Designing a minibinder against a YkgJ family protein

An arginine projects from a helix of the target, a YkgJ family cysteine cluster protein from Paludibacterium denitrificans, offering both a positive charge and a long stem to lean against. Both helices of our 74-residue starting binder reach it.

Target: MNELIRTAKQPPCDEVSQEPLAQRNIQTAKANSEKFTAAIPAKIKQREDTIQRQLSLENASAFSKLRKLYHLLNELGAIAAPYIACGKGCSACCHMNVMVSQLEVALIEKEVGARPAPLQGSRVHNLETFNGVPCPFLTDGACSIYEVRPFACRKHMNFDSSAYWCAPDRSHKVEMPLVEYSSAESAYLGLTRIWGNGCFADIRDFFPLTVQS

Starting binder: DDDEDDEDAEIEFDEELDEFQREMMSNYNDMQKLLRYLKSKDDSEEFEEFEKEMNAFFGIFLSFIDEMREELDQ

The two are predicted to dock like this:
């Protein structure tokens, strides 16, 4: 059974991360991540542990498999809800890099009619590249494609008691617990790589702000 | 008979390749976090240029992985 929560490997510590407030928030986040892990029903934990093999063996379309991954992540997100700060009015992750696959982009086009820019290959950005730049689908403080939001948006969890450390000028100064769904993430990569040209990029590479409204 | 064994081996190899890609992407993200931190302490253009070249190289790596999977599936 794979561990679901990891801290990032030891990065250089910013002086701010050593301050008593930051340390308390980090410990709060660690405690909440442990409560989340303990709250996961055994059947759901087993589904996450085995979904890579399940989808590898399943004879279904790429969209069907992607929706099964999305459904699993939604169930996990619902279990996490009492232990995360992510909630009403929280759009912090919509102002950060959002890595998406061409398969997910195709699903967005299918479901909401947004036409993506064609890309010839993957694009990788510095972590700060889109800090403070709203996602093309953030409309009036809400995601306009919520039902088809990407895998990354479903996986993102802030286990702190507030969004304070999600702010663009602070998010790089602390290391918070991260969810790692090893089987689901591997299944996602395998599925998305074999569809189309398999490229990954930021959602803004596929949907520049001047293309959709 | 032999078809079932061949399919299991291909699935296991594809799964191992996907795990390798996942681990490499995770390691790369950790490297990006380190560079983000270093740039916050020193605004040298050399860190910016190094990071740009590193990102381009990792993009080529991802494209190579995609090609490797396509060739094996043929």
């Amino acid at each position: 059974m794979n561990e679901l929560i990891r801290t990032a490997k030891q990065p250089p510590c910013d002086e701010v991360s050593q301050e008593p407030l930051a340390q308390r928030n980090i410990q709060t986040a660690k405690a909440n991540s442990e409560k989340f892990t303990a709250a996961i029903p055994a059947k759901i934990k087993q589904r996450e542990d085995t979904i890579q093999r399940q989808l590898s063996l399943e004879n279904a379309s790429a969209f069907s498999k992607l929706r099964k991954l999305y459904h699993l992540l939604n169930e996990l997100g619902a279990i996490a809800a009492p232990y995360i700060a992510c909630g009403k009015g929280c759009s912090a992750c919509c102002h950060m890099n959002v890595m998406v696959s061409q398969l997910e982009v195709a699903l967005i086009e299918k479901e909401v009619g947004a036409r993506p820019a064609p890309l010839q290959g993957s694009r990788v950005h510095n972590l700060e590249t889109f800090n403070g730049v709203p996602c093309p689908f953030l409309t009036d403080g809400a995601c306009s494609i919520y039902e088809v939001r990407p895998f990354a948006c479903r996986k993102h969890m802030n286990f702190d008691s507030s969004a304070y450390w999600c702010a663009p000028d602070r998010s790089h100064k602390v290391e918070m617990p991260l969810v790692e769904y090893s089987s689901a993430e591997s299944a996602y990569l395998g599925l998305t790589r074999i569809w189309g040209n398999g490229c990954f990029a930021d959602i803004r590479d596929f949907f520049p702000l001047t293309v959709q409204s | 008979d032999d078809d079932e064994d061949d399919e299991d081996a291909e699935i296991e190899f594809d799964e191992e390749l996907d795990e390798f890609q996942r681990e490499m992407m995770s390691n790369y993200n950790d490297m990006q976090k380190l560079l983000r931190y270093l740039k916050s302490k020193d605004d040298s253009e050399e860190f910016e240029e190094f990071e740009k070249e590193m990102n381009a190289f990792f993009g080529i790596f991802l494209s190579f992985i995609d090609e490797m999977r396509e060739e094996l599936d043929q």

All structures and outcomes here are computed, with each effect judged from a predicted interface and none measured. Each design is compared with the best so far, the template. Mutations are always in the binder.

1. R36H and R69E replace Arg36, hydrogen-bonded to target His172, and Arg69, which lies against target Arg193 and Ile194. The predicted interaction suffers badly. The variant cannot be placed reliably on the target, so the cause is unclear, even though glutamate should suit Arg193 electrostatically.

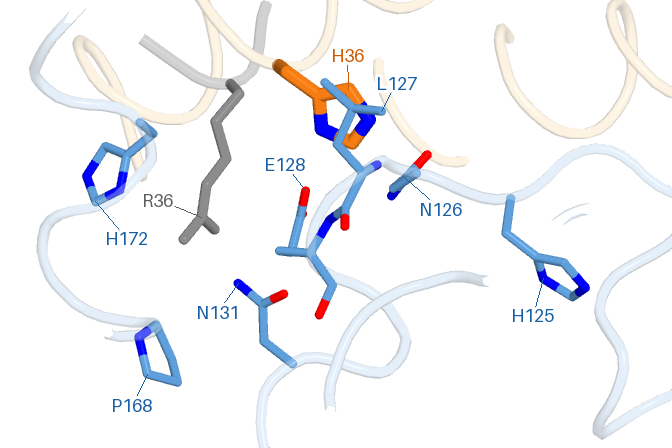
R36H on the template's pose near target Leu127, Glu128 and His172, with the old side chain gray, the new one orange and target residues blue. Throughout, dashed lines are the polar contacts of just the one model drawn; only those that persist from model to model count as bonds in the text.

2. E15S shortens Glu15, which touches target Gln52, salt-bridges Arg53 and hydrogen-bonds to Ser56; L62W enlarges Leu62, which grazes target Ser122 and Val124. The binder is predicted to become much weaker, with no dependable docking. Serine may cover too little surface, or tryptophan may be too bulky.

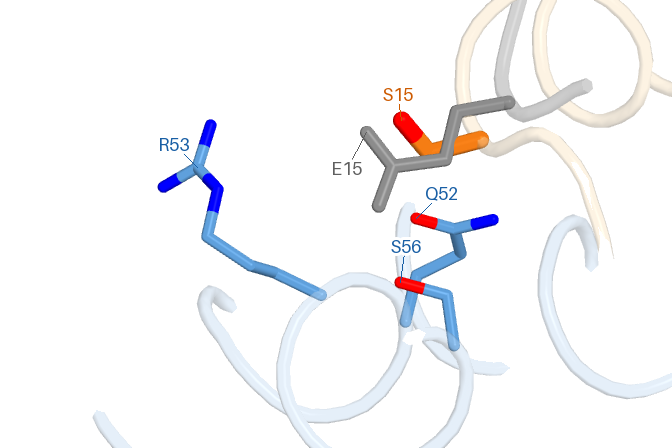
E15S beside target Gln52, Arg53 and Ser56.

3. D30W and L34V alter Asp30, which brushes target Ala8 and Lys9, and Leu34, which rests on target Pro12. Predicted contact weakens sharply, and no trustworthy arrangement emerges. Possibly the indole crowds this loop, or the shorter valine, a poorer helix former, loses the proline.

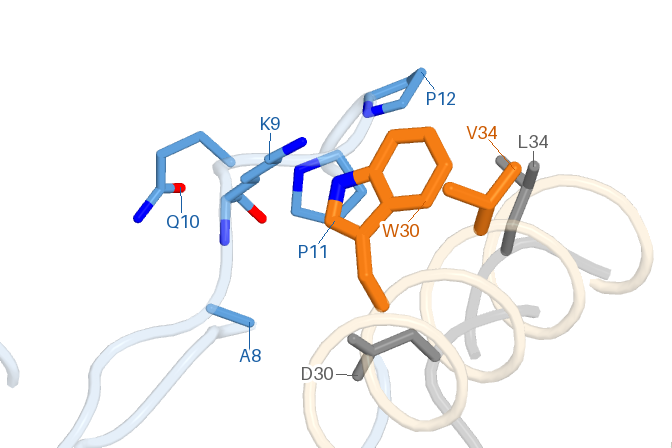
D30W and L34V along the target stretch from Ala8 to Pro12.

4. E51Q neutralizes Glu51, hydrogen-bonded to target Asn126 and close to the like charge of Glu128, while L62G strips Leu62 from beside target Val124. In the model, the pair strongly disfavors complex formation. The binding geometry is unresolved, but glycine could plausibly loosen the second helix.

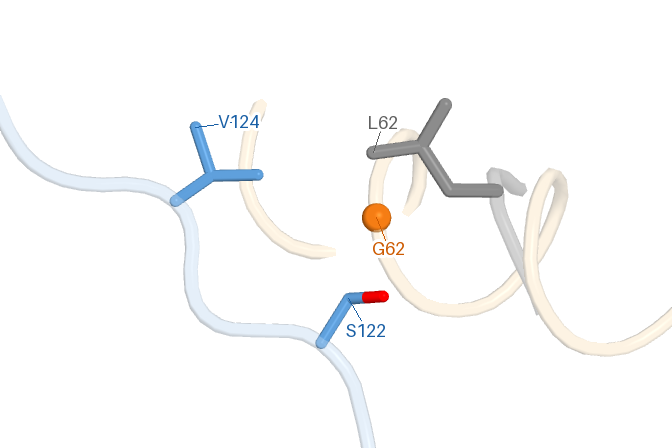
L62G near target Ser122 and Val124.

5. L17G removes the Leu17 side chain from target Arg193, and K41M removes the charge with which Lys41 pairs with target Asp14. These are expected to weaken the complex greatly. Without a credible placement, I can only suspect lost packing, a more flexible helix or the missing salt bridge.

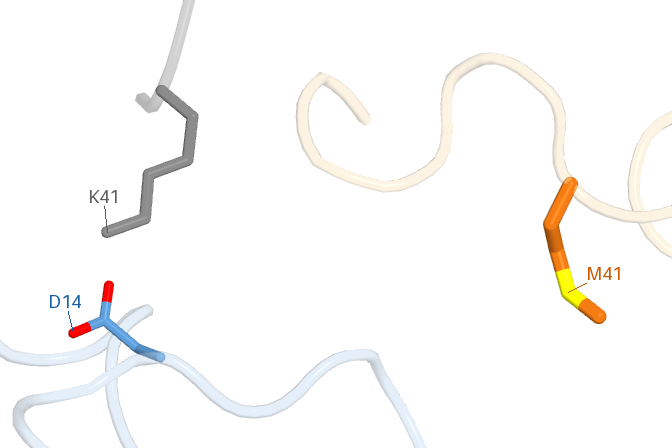
K41M on the template's pose, beside target Asp14.

6. E15L exchanges Glu15, with its bonds to target Arg53 and Ser56, for leucine; S26K lengthens Ser26, which just reaches target Glu180. The predicted interaction benefits, and this becomes the template. Leu15 keeps the backbone hydrogen bond to target Gln52 and the packing with Gln52 and Arg53, while binder Glu12 takes over the Arg53 salt bridge. Lys26 pairs with target Glu180, despite lying against the positive Arg6. Nonpolar cover at 15 and the new ion pairs may each contribute.

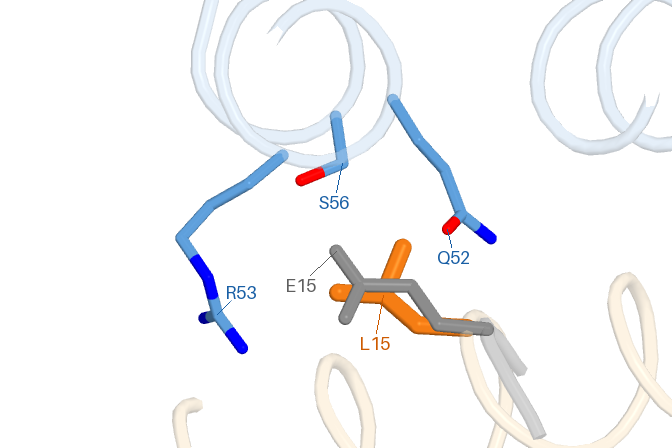
E15L against target Gln52, Arg53 and Ser56.

7. D18G and R22W replace Asp18, which touches target Ser186 and salt-bridges Arg193, and Arg22, which spans target Ser182, Glu185 and Leu189 and hydrogen-bonds to Ser186. The modelled binder becomes far weaker and has no convincing position. Losing both polar contacts to this target helix is a plausible cause.

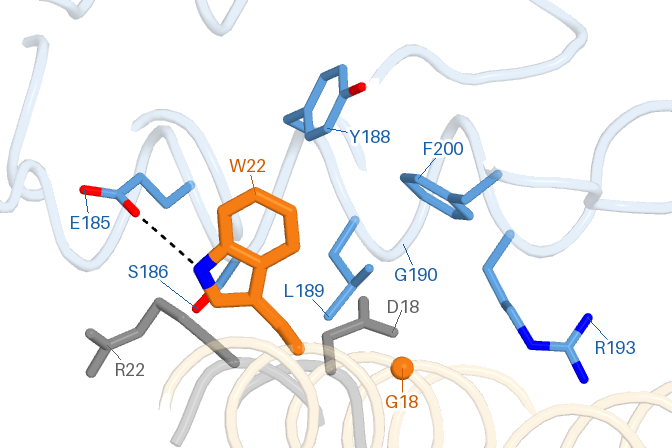
R22W and D18G facing target Glu185, Ser186, Leu189 and Arg193.

8. R22Q shortens and neutralizes that same Arg22, and K41A trims Lys41, now only glancing target Asp14. Computed contact falls off steeply, leaving the docking uncertain. Since Lys41 does little in this template, I suspect the loss of arginine's reach and charge, though the two mutations are not separated.

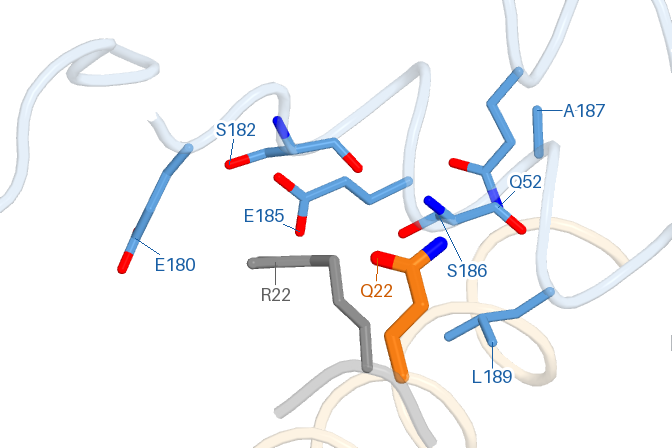
R22Q on the template's pose, near target Ser182, Glu185, Ser186 and Leu189.

9. R22F puts a ring in place of Arg22, and S40E extends Ser40, at the fringe of target His172. The model has them heavily disfavoring complex formation. Glu40 hydrogen-bonds to His172, and Phe22 covers much of the arginine's footprint but cannot bond to target Ser186. Binder Met25 shifts from target Leu189 to Met99, and binder Ile65 leaves Arg193. The ring may fit this largely polar patch poorly.

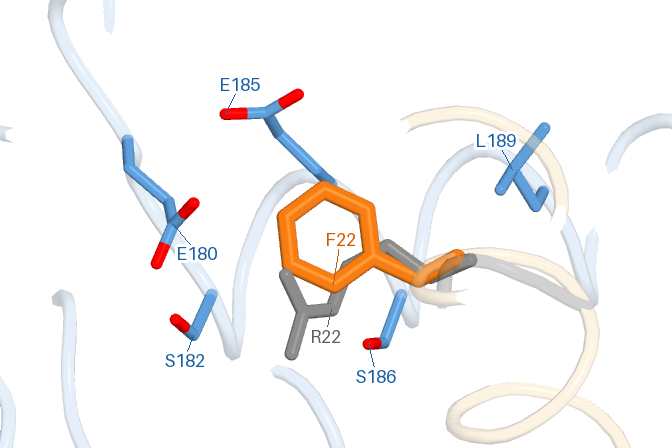
R22F among target Glu180, Ser182, Glu185, Ser186 and Leu189.

10. L15E restores glutamate where Leu15 meets target Gln52 and Arg53, and R22Y swaps Arg22, beside target Glu185, for tyrosine. The complex is expected to weaken. Glu15 regains its bonds to Arg53 and Ser56, but Tyr22 misses the Ser186 hydrogen bond, and binder Leu17 and Asp18 lose their hold on target Arg193. This fits a preference for leucine at 15, arginine at 22, or both.

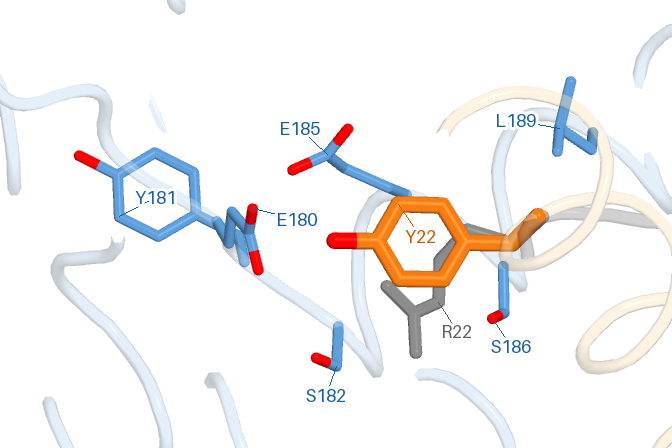
R22Y near target Ser182, Glu185, Ser186 and Leu189.

11. I11R replaces Ile11, which skims target Ser56 and Leu57, and G59V adds a side chain at Gly59, which has no lasting target contact. The interaction benefits in the prediction, giving a new template. Arg11 settles against Ser56 and Leu57, and Val59 meets target Val124 as binder Tyr28 leaves it. Binder Leu62 now reaches target Phe200. Arginine's longer stem and valine's hydrophobic surface probably improve the fit, though their shares are unknown.

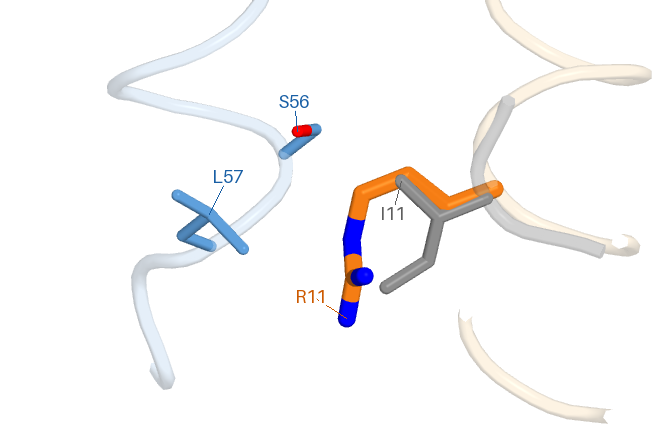
I11R beside target Ser56 and Leu57.

12. L62F changes Leu62, resting on target Phe200, and D66Q changes Asp66, loosely near target Arg193, Asn197 and Gly198. The predicted binder is neither appreciably tighter nor weaker, so the template stays. Phe62 finds no stable partner, whereas Gln66 lies along Arg193 and hydrogen-bonds to the Asn197 backbone. Gain and loss may cancel.

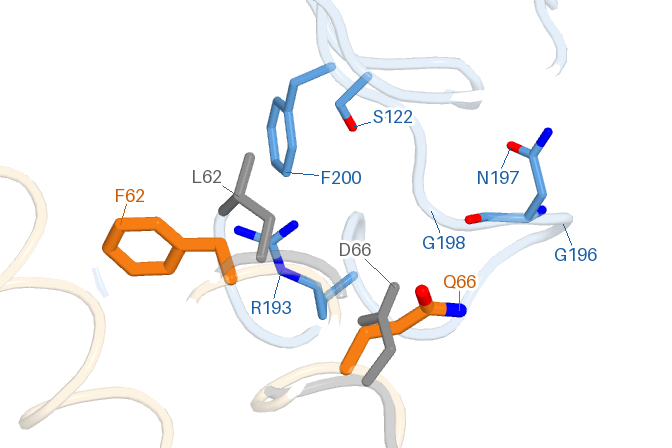
D66Q and L62F near target Arg193, Asn197 and Phe200.

13. E19D shortens Glu19, in slight contact with target Gln52 and Ser186, and K33R replaces Lys33, which leans on target Leu127. Modelled contact persists essentially unchanged. Asp19 hydrogen-bonds to Gln52 and Ser186; Arg33 keeps Leu127 and bonds to the target's Val174 backbone and Glu175. Binder Arg22, however, slips off target Leu189. The added polar bonds may merely replace bonds to water.

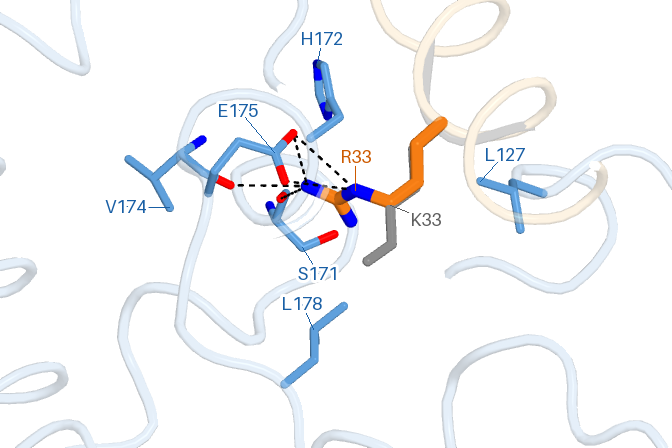
K33R near target Leu127, Val174 and Glu175.

14. E12A removes Glu12's salt bridge to target Arg53, and I65V trims Ile65 where it meets target Arg193. By prediction, complex formation is largely unaffected. Ala12 has no persistent contact, while Val65 still touches Arg193. The salt bridge appears dispensable, and the smaller branched side chain sufficient.

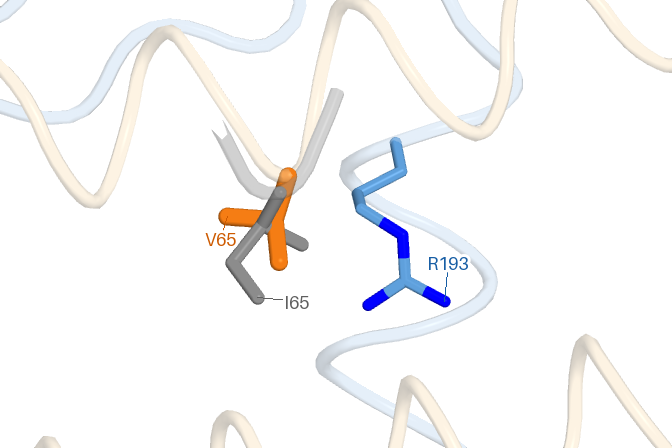
I65V against target Arg193.

15. R36S cuts back Arg36, which lies across target Leu127, Glu128 and His172, and D66Q again replaces Asp66 near target Arg193. The complex is expected to stay about as strong. Ser36 retains only Leu127, so arginine's reach seems optional here. Gln66 makes only fleeting contact this time, casting doubt on its earlier hydrogen bond.

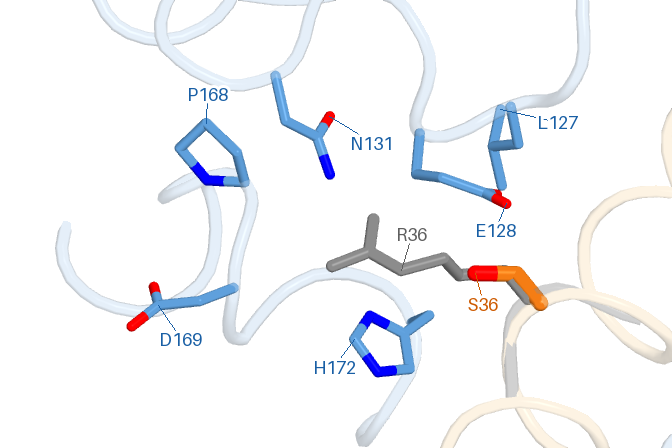
R36S near target Leu127, Glu128 and His172.

16. F58M replaces Phe58, seated on target Val124, and R69E reverses the charge of Arg69 beside target Arg193. The computed interaction is about the same. Glu69 salt-bridges Arg193 and touches Ile194, but Met58 hardly reaches Val124, and binder Leu62 loses target Phe200. Better charge pairing may offset poorer packing. R69E is thus tolerated here, unlike in design 1, where its partner and template differ.

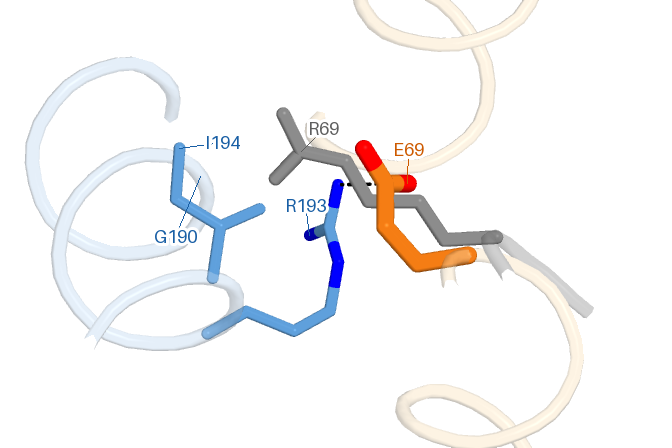
R69E beside target Arg193 and Ile194.

17. K33R and R36S together alter Lys33 and Arg36, which both contact target Leu127, with Arg36 also reaching Glu128 and His172. Predicted binding becomes neither noticeably tighter nor weaker. Ser36 keeps Leu127, while Arg33 makes only light contacts, without the bonds seen in design 13. This edge of the site seems forgiving.

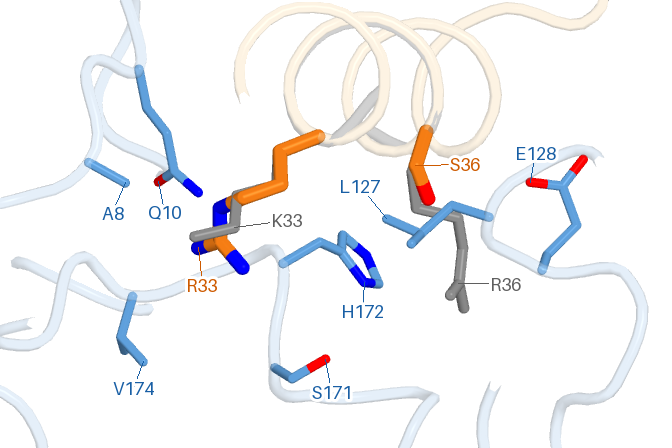
K33R and R36S near target Leu127, His172 and Val174.

Design 11 is the best overall, carrying I11R, E15L, S26K and G59V. Its modelled interface is confident, and it is predicted to bind far better than the start.

Final binder: DDDEDDEDAEREFDLELDEFQREMMKNYNDMQKLLRYLKSKDDSEEFEEFEKEMNAFFVIFLSFIDEMREELDQ

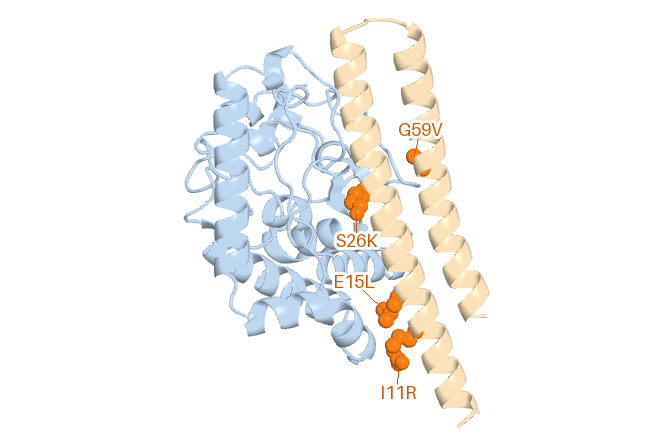
The final complex, with the target pale blue, the binder pale orange and side chains that differ from the start as orange spheres.

The predictions favor long side chains on the binder's first helix: arginine at 11 against target Ser56 and Leu57, leucine at 15 over Gln52 and Arg53, and lysine at 26 paired with Glu180. They also favor keeping binder Arg22 across target Ser182, Glu185 and Leu189, since every design replacing it fares worse. On the second helix they favor nonpolar cover, with Phe58 and Val59 on target Val124, Leu62 on Phe200, and isoleucine or valine at 65 on Arg193.

Binder positions 12, 19, 33, 66 and 69 tolerate the changes tried on the final template, as 36 tolerates serine, and extra polar bonds there bring no clear predicted gain. The predictions argue against aromatics or glutamine at 22, new glycines in the helices, and tryptophan at 30 or 62. Because every mutation comes with a partner, these preferences remain inferences.